The target is Impact N-terminal domain-containing protein from Bacillota.

Target sequence: MKLIKTNTIEIKKSKFLAYNYTITSQDEVKEILQNLKDEHKKARHIVYAYKLPNTAGKSDDKEPRGTAGLPLYNILELNNKENTLLVVVRYFGGTKLGAGPLTRAYKNAGISVLN

Starting binder sequence: NIIKILYNLMKLLIEDVKDPEDKKFYKSLLNRQKKYYKRYKKNGKISKKDLKKVKRLFKKFANHMIKHEGDSKEFFEDYFKALEKQ

Co-folded model of the target and the binder:
Amino acid sequence: MKLIKTNTIEIKKSKFLAYNYTITSQDEVKEILQNLKDEHKKARHIVYAYKLPNTAGKSDDKEPRGTAGLPLYNILELNNKENTLLVVVRYFGGTKLGAGPLTRAYKNAGISVLN
Amino acid sequence: NIIKILYNLMKLLIEDVKDPEDKKFYKSLLNRQKKYYKRYKKNGKISKKDLKKVKRLFKKFANHMIKHEGDSKEFFEDYFKALEKQ
């Protein structure tokens, strides 16, 4: 597994920390997510999506259904990414974001680390 | 698979539209797109005719969102690129 790129974006005082990893297995996904959970113990959400040749996965991690993991999964699919894990760690900034703004935020955070 | 991605994106972006006339307009586009998504699901592929309709509907949706909801043209770029590859 290899960390490719990181970036941070801020939207209405929420911080979205994006990570792009090259991965070869679901075990690597589990290891990366555990390490990020240990590093970011106070984060509100650790959202992810991944694609492997024979399997894929995503999680909203308590964000509203479909607003976080699905945007990340879609940009992997639209950009023909394989063997890739995107993770976005969110620290809440005090302002709630609705489904549209959340979808935009997670997509933009994820795309910022694909290139 | 782009057909499913577009339909789900439209559903999510509509939820927070505040202006009732704009929301009605977006919902009408979503309902029309739903037809092509259902055909794609049933058939496993999309005809060239249906693909043309999907592209036109999504362009209307995106242009209106850019103009009235403050979306950027760059936000929609990946979706348009994927549509052009169909």

All structures and outcomes here are computed rather than measured, so every statement about binding is a prediction based on a modeled interface.

## Design 1: L13Y and Y79W

The binder swaps L13Y and Y79W give much lower predicted affinity than the starting sequence, which remains the parent sequence for the next design. Originally, L13 lies against target G100 and R104, and Y79 against target L78 and K107. Both replacements are larger and may crowd these sites, but the variant cannot be placed reliably on the target.

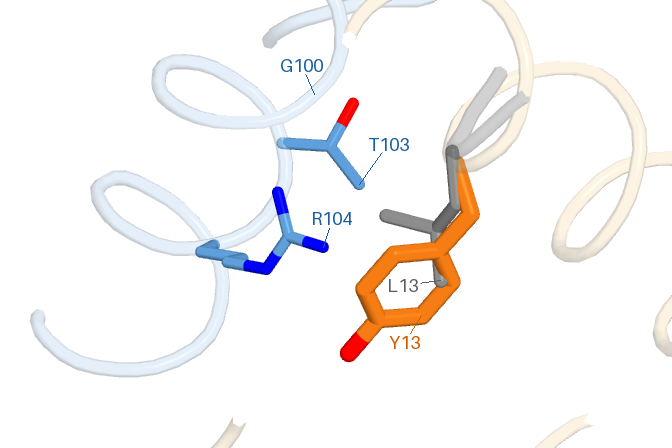
L13Y overlaid on the parent pose, with the old side chain gray, the new one orange, and target G100, T103 and R104 blue. Here and below, any dashes link polar atoms that lie close in one sampled model; the text goes by what most predictions agree on, which may be fewer bonds.

## Design 2: D16G and E69R

Together, D16G and E69R are predicted to be very damaging. In the parent sequence, loop residue D16 rests against target G98 and P101 and hydrogen-bonds to the backbone of A99 and G100, while binder E69 grazes target R104. The variant's position is uncertain, but glycine has no side chain to accept hydrogen bonds, and the new arginine could repel R104.

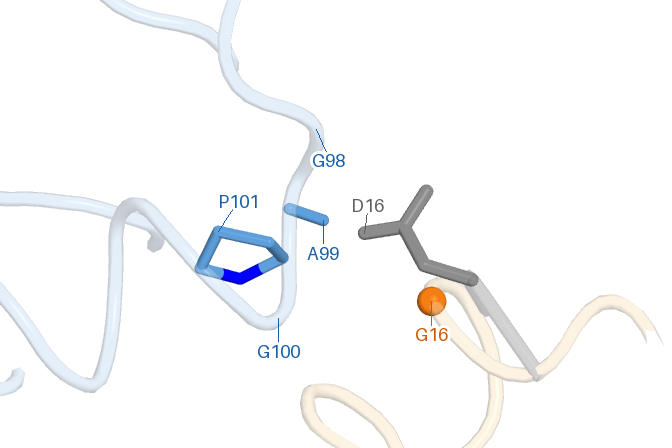
D16G laid onto the parent pose beside target G98, A99, G100 and P101.

## Design 3: D71S and F75L

The design carrying D71S and F75L comes out behind in the prediction. Binder D71 originally forms a salt bridge with target R104, and F75 lies against target R104 and K107. No dependable arrangement emerges for the variant. Serine removes the complementary charge and leucine offers less surface to these long basic side chains, so either could contribute.

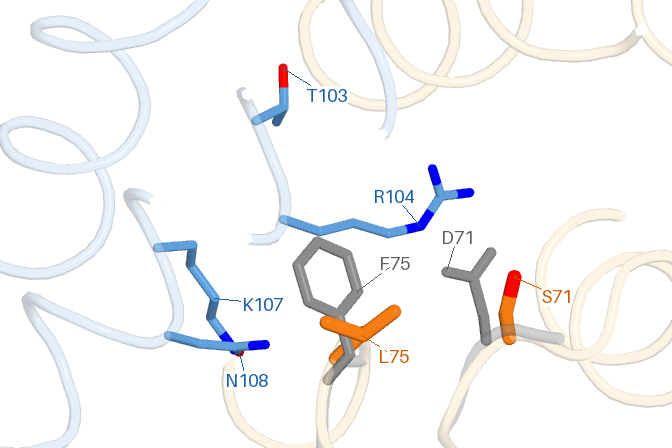
F75L and D71S on the parent pose, with target R104, K107 and N108.

## Design 4: D78L and Y79Q

With D78L and Y79Q, the predicted effect is strongly negative. Leucine cannot keep the salt bridge from binder D78 to target K107, and glutamine lacks the ring that Y79 sets against target L78 and K107. Both charge pairing and nonpolar contact probably suffer, although the new complex is too uncertain to inspect.

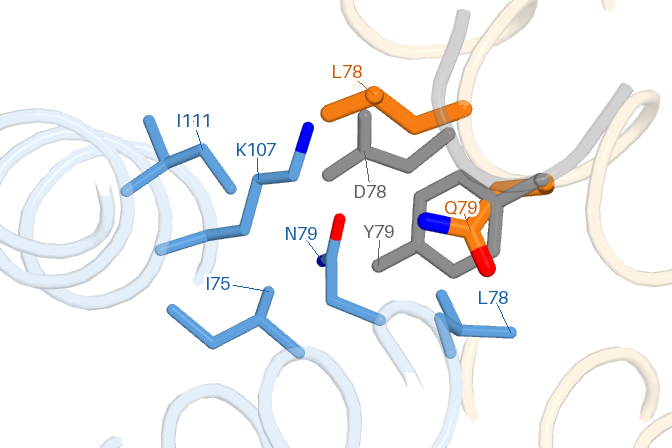
D78L and Y79Q superimposed on the parent pose near target L78, N79 and K107.

## Design 5: N1S and I2V

N1S and I2V are predicted to be tolerated, with essentially no change, and are not carried forward. Binder N1 hydrogen-bonds to target E77, whereas S1 finds no lasting partner. V2 brushes target L78 just as I2 does, and binder E15 loses its contact with target A99. The lost interactions therefore seem to contribute little.

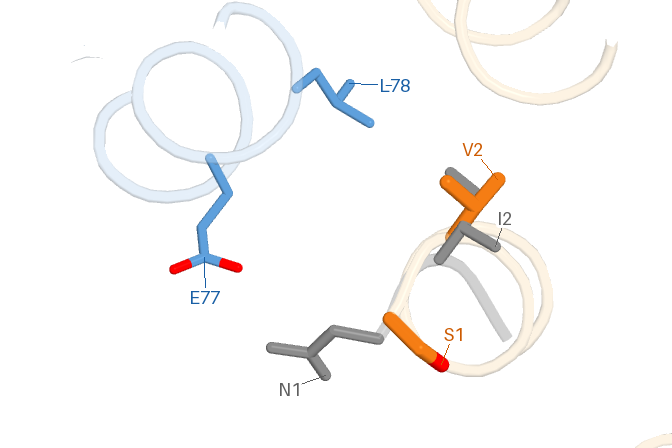
N1S and I2V beside target E77 and L78.

## Design 6: L9F and L13A

Combining L9F with L13A yields a design that is inferior by the score. On the binder's first helix, L9 only just reaches target T103, while L13 meets target G100 and R104. Alanine probably gives up packing that the nearby phenylalanine does not restore, though the model offers no trustworthy geometry to check this.

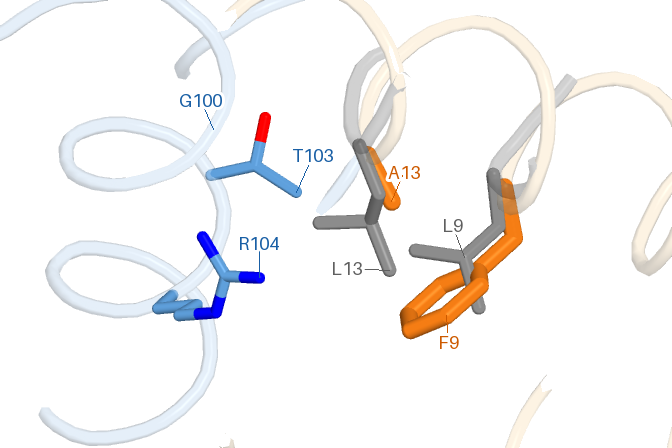
L13A and L9F on the parent pose, facing target G100, T103 and R104.

## Design 7: A82N and K85R

Predicted affinity is higher with A82N and K85R, and both enter the parent sequence. On the binder's fourth helix, A82 and K85 make only marginal contact with target L78 and N80, respectively. Now N82 packs against target L78, R85 hydrogen-bonds to its backbone, and binder D78 also meets it. Longer side chains appear to close a gap around this leucine, although neither swap is tested alone.

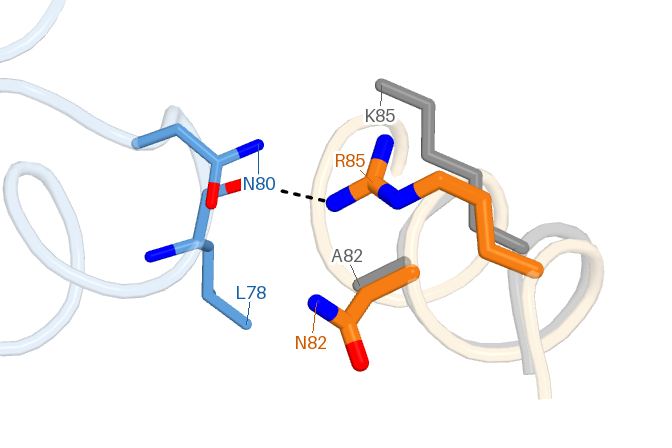
K85R and A82N next to target L78 and N80.

## Design 8: L12Y and D16S

The pair L12Y and D16S falls far behind the new parent sequence in the prediction. Binder L12 skims target G66, T67, A99, G100 and T103, and D16 rests on target P101. Tyrosine may be too large for this space, and serine lacks aspartate's charge and reach. The variant's own contacts remain unresolved.

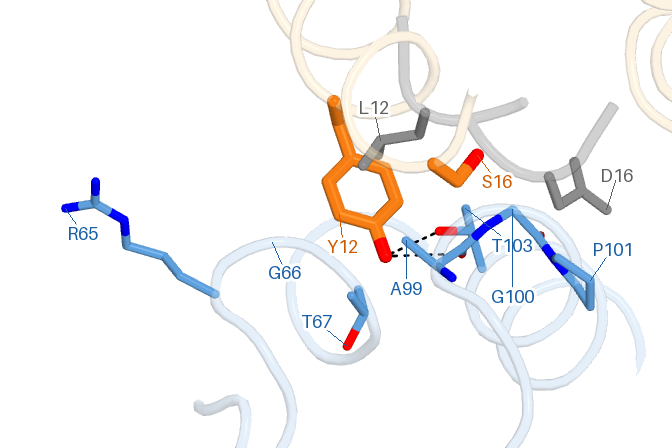
L12Y and D16S among target G66, T67, A99, G100, P101 and T103.

## Design 9: L12V and E74R

L12V with E74R has a large negative predicted effect, leaving the parent sequence unchanged. Valine shortens a binder side chain that lightly touches the target around A99 and T103, while arginine reverses the charge of one lying against target I111. The model settles on no clear placement, and the earlier contacts do not explain so large a loss.

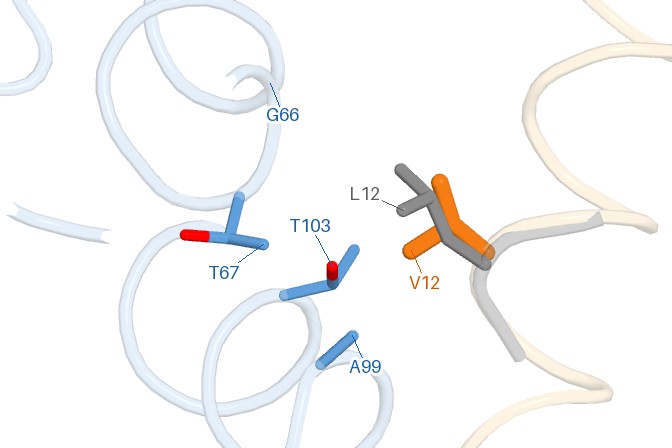
L12V laid onto the parent pose near target G66, T67, A99 and T103.

## Design 10: E74R and Q86L

Paired instead with Q86L, E74R comes out far ahead in the prediction, and this design becomes the parent sequence. R74 keeps the packing against target I111 and adds a hydrogen bond to its backbone, plausibly because arginine can donate to a carbonyl where glutamate cannot. Binder Y79 gains contact with target K107, and N82 a hydrogen bond to the backbone of target L78. Neither Q86 nor L86 holds a target contact, but an indirect contribution remains possible.

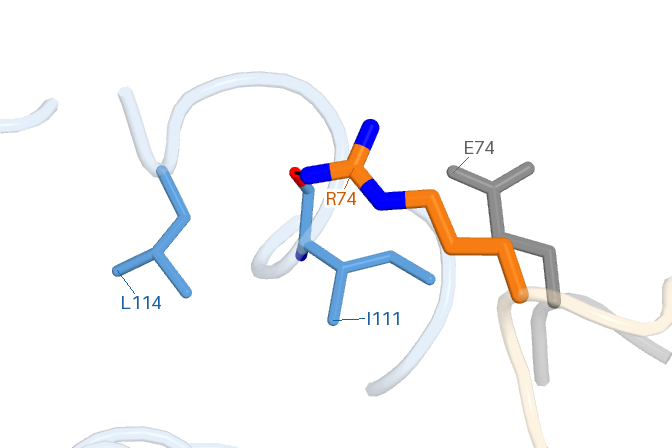
E74R beside target I111 and L114.

## Design 11: L6I and L12V

The swaps L6I and L12V are predicted to be advantageous, and both are kept. Binder position 6 has no persistent target contact before or after. Position 12 trades a backbone hydrogen bond with target G100 for packing against A99 and T103, suggesting that compact valine fits this surface. V12 and R74, unfavorable together in design 9, now coexist alongside I6 and L86, a dependence on context that the contacts leave unexplained.

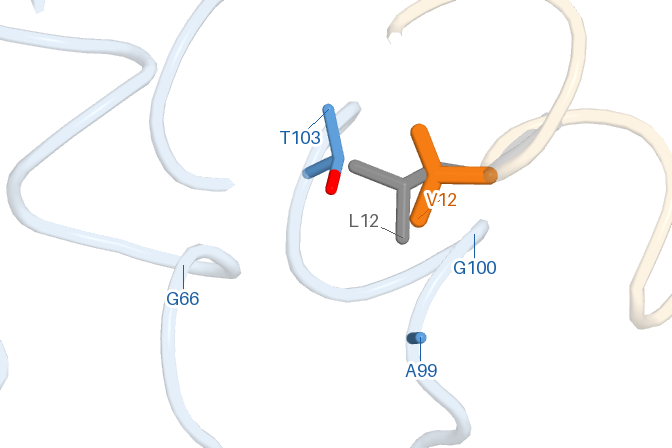
L12V with target G66, A99, G100 and T103.

## Design 12: E15L and F75S

Predicted affinity is much lower after E15L and F75S. L15 gains packing against target A99 and a backbone hydrogen bond with G100. S75 hydrogen-bonds to target K107 and N108 but loses phenylalanine's contact with R104. Elsewhere, binder E69 and D71 gain salt bridges, while I5, V12 and D16 lose interactions with target N74, A99 and G100, respectively. The new polar contacts apparently cannot offset the missing ring and these scattered losses.

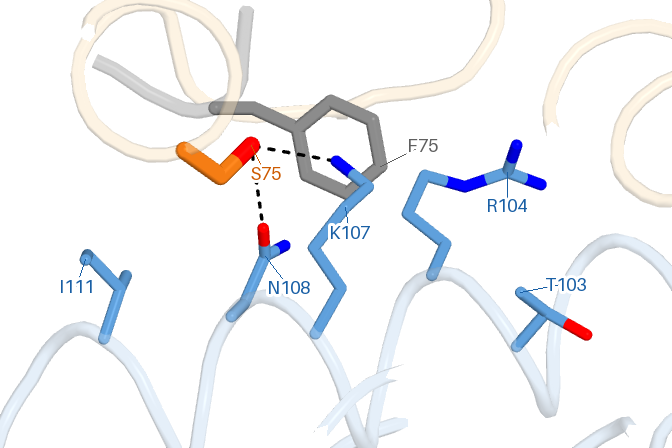
F75S among target R104, K107, N108 and I111.

## Design 13: N1R and D78Y

A design with N1R and D78Y is markedly inferior by the score. In the parent sequence, N1 hydrogen-bonds to target E77, while D78 touches target L78, hydrogen-bonds to N79 and forms a salt bridge with K107. The variant has no reliable placement. Losing aspartate is a plausible cause, since position 1 accepts serine in design 5, but arginine there may carry its own cost.

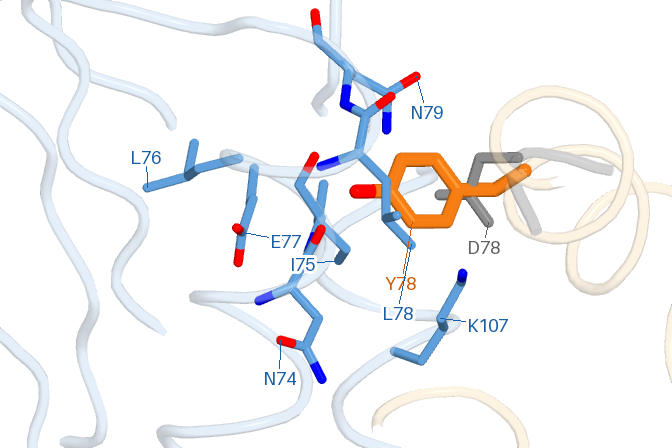
D78Y overlaid on the parent pose near target L78, N79 and K107.

## Design 14: V12W and R85T

V12W and R85T are predicted to be severely damaging. W12 lies against target T67 instead of A99 and T103, as though the indole cannot fit where valine sits. T85 loses the slight contact that arginine has with target L78 and N80. A size limit at binder position 12 would agree with design 8, although both designs include a second swap.

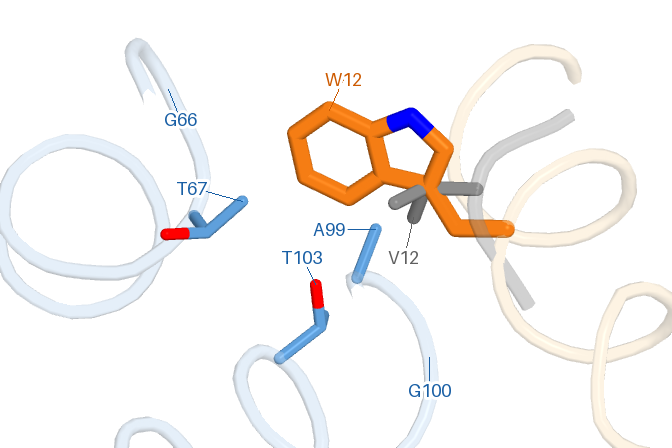
V12W beside target T67, A99 and T103.

## Design 15: R74H and N82D

Introducing R74H and N82D puts the design far behind in the prediction. Binder R74 packs against target I111, and N82 both touches target L78 and hydrogen-bonds to its backbone. The new contacts cannot be assigned, but histidine has less reach than arginine, and aspartate lacks the amide with which asparagine can donate a hydrogen bond.

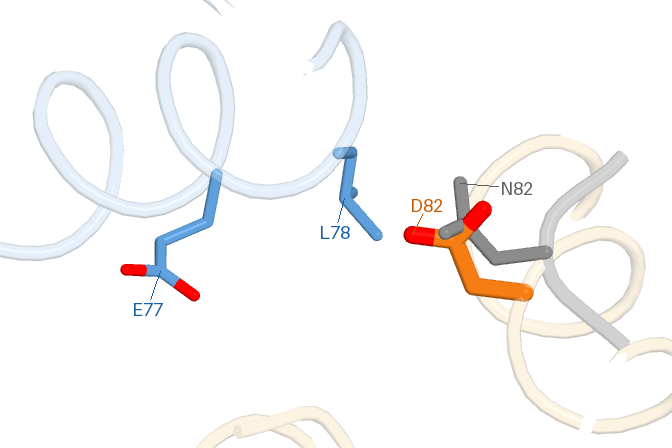
N82D next to target E77 and L78.

## Design 16: D16E and N82M

The predicted effect of D16E with N82M is sharply negative. Both original residues hydrogen-bond to the target backbone, D16 at A99 and G100 and N82 at L78. Glutamate preserves the charge but may overshoot the site, while methionine gives up the polar amide. With the variant's orientation in doubt, both explanations are tentative.

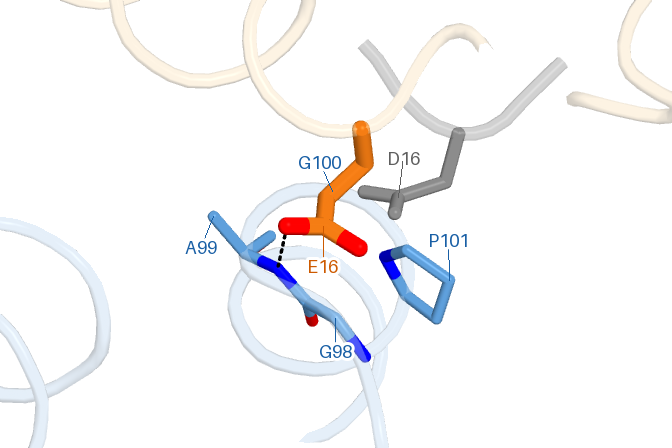
D16E alongside target G98, A99, G100 and P101.

## Design 17: F75E and N82I

F75E and N82I lower predicted affinity greatly. They remove the binder ring that lies against target R104 and K107 and the amide that bonds to the backbone of target L78. Glutamate might seem suited to two basic neighbors, yet the model finds no convincing complex, so any added attraction is apparently outweighed.

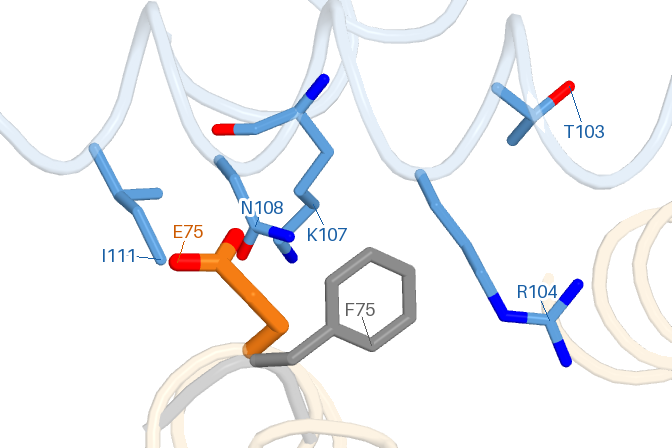
F75E on the parent pose, with target R104, K107 and N108.

## Design 18: V12I and D78A

By the score, V12I with D78A is far inferior to the parent sequence. Isoleucine adds a carbon where V12 meets target A99 and T103, and alanine removes the carboxylate that engages target N79 and K107. The latter is the larger chemical change, but the paired swaps and an uncertain placement prevent assigning the loss to it.

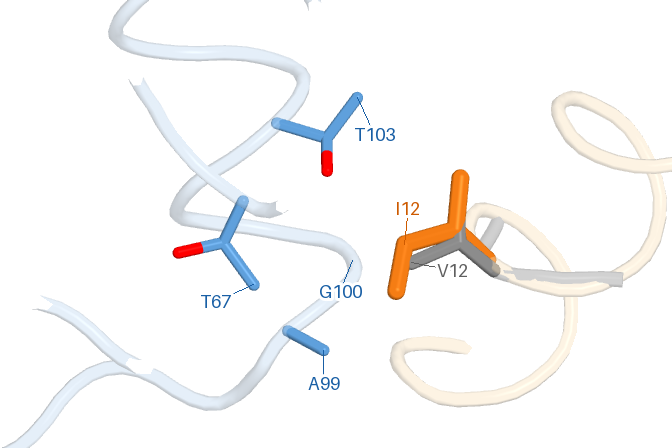
V12I superimposed on the parent pose near target T67, A99 and T103.

## Design 19: L13I and Y79A

L13I and Y79A are predicted to be highly damaging and are not kept. Binder L13 rests against target R104, while Y79 packs against target L78 and K107 and hydrogen-bonds to the lysine. Alanine probably leaves a gap, and isoleucine's branching may alter the fit at R104, though the variant yields no firm structure of the complex.

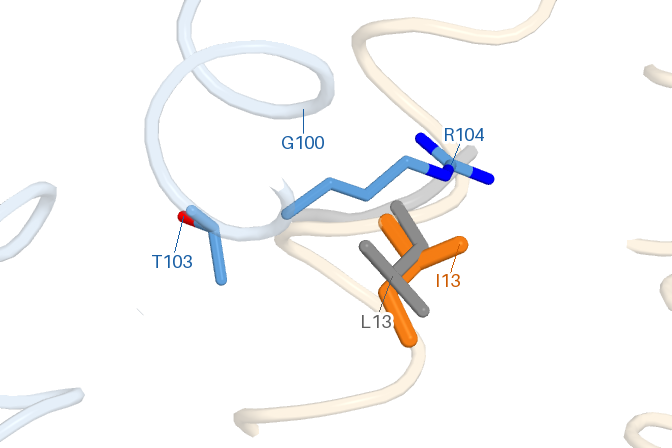
L13I laid onto the parent pose beside target G100, T103 and R104.

## What the predictions favor

The best design overall is design 11, which carries L6I, L12V, E74R, A82N, K85R and Q86L. Its interface is modeled with confidence, and its predicted affinity is much higher than that of the starting sequence.

Final binder sequence: NIIKIIYNLMKVLIEDVKDPEDKKFYKSLLNRQKKYYKRYKKNGKISKKDLKKVKRLFKKFANHMIKHEGDSKRFFEDYFKNLERL

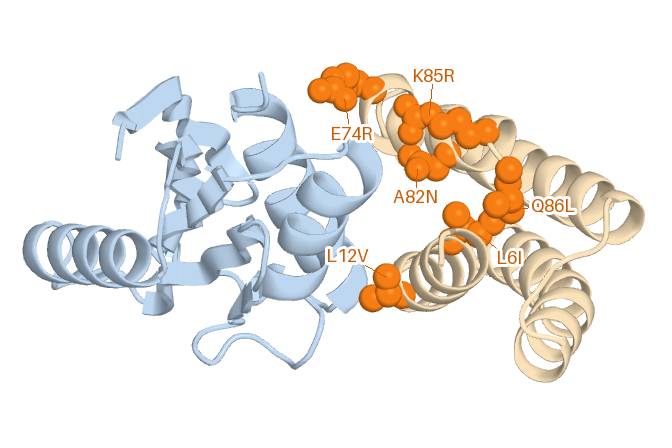
The final complex, with the target pale blue, the binder pale orange and side chains that differ from the start as orange spheres.

Because every design changes two residues, preferences at single positions are inferences. Along the binder's first helix and the following loop, the predictions favor a compact valine at 12 against target A99 and T103, at least in the final background. They also favor leucine at 13 against target R104 and aspartate at 16 for the backbone of target A99 and G100. Binder positions 1 and 2 appear to tolerate small changes.

Around target R104 and K107, the favored binder combines charge with aromatic packing: D71 and D78 supply salt bridges, and F75 and Y79 supply rings. On either side, it uses residues that can both pack and donate hydrogen bonds, with R74 at target I111 and N82 at target L78, and R85 making lighter contact nearby.

The predictions disfavor designs that put large aromatics at binder positions 12 or 13, change the length of D16, neutralize D71 or D78, replace F75 or Y79, or give up the amide of N82.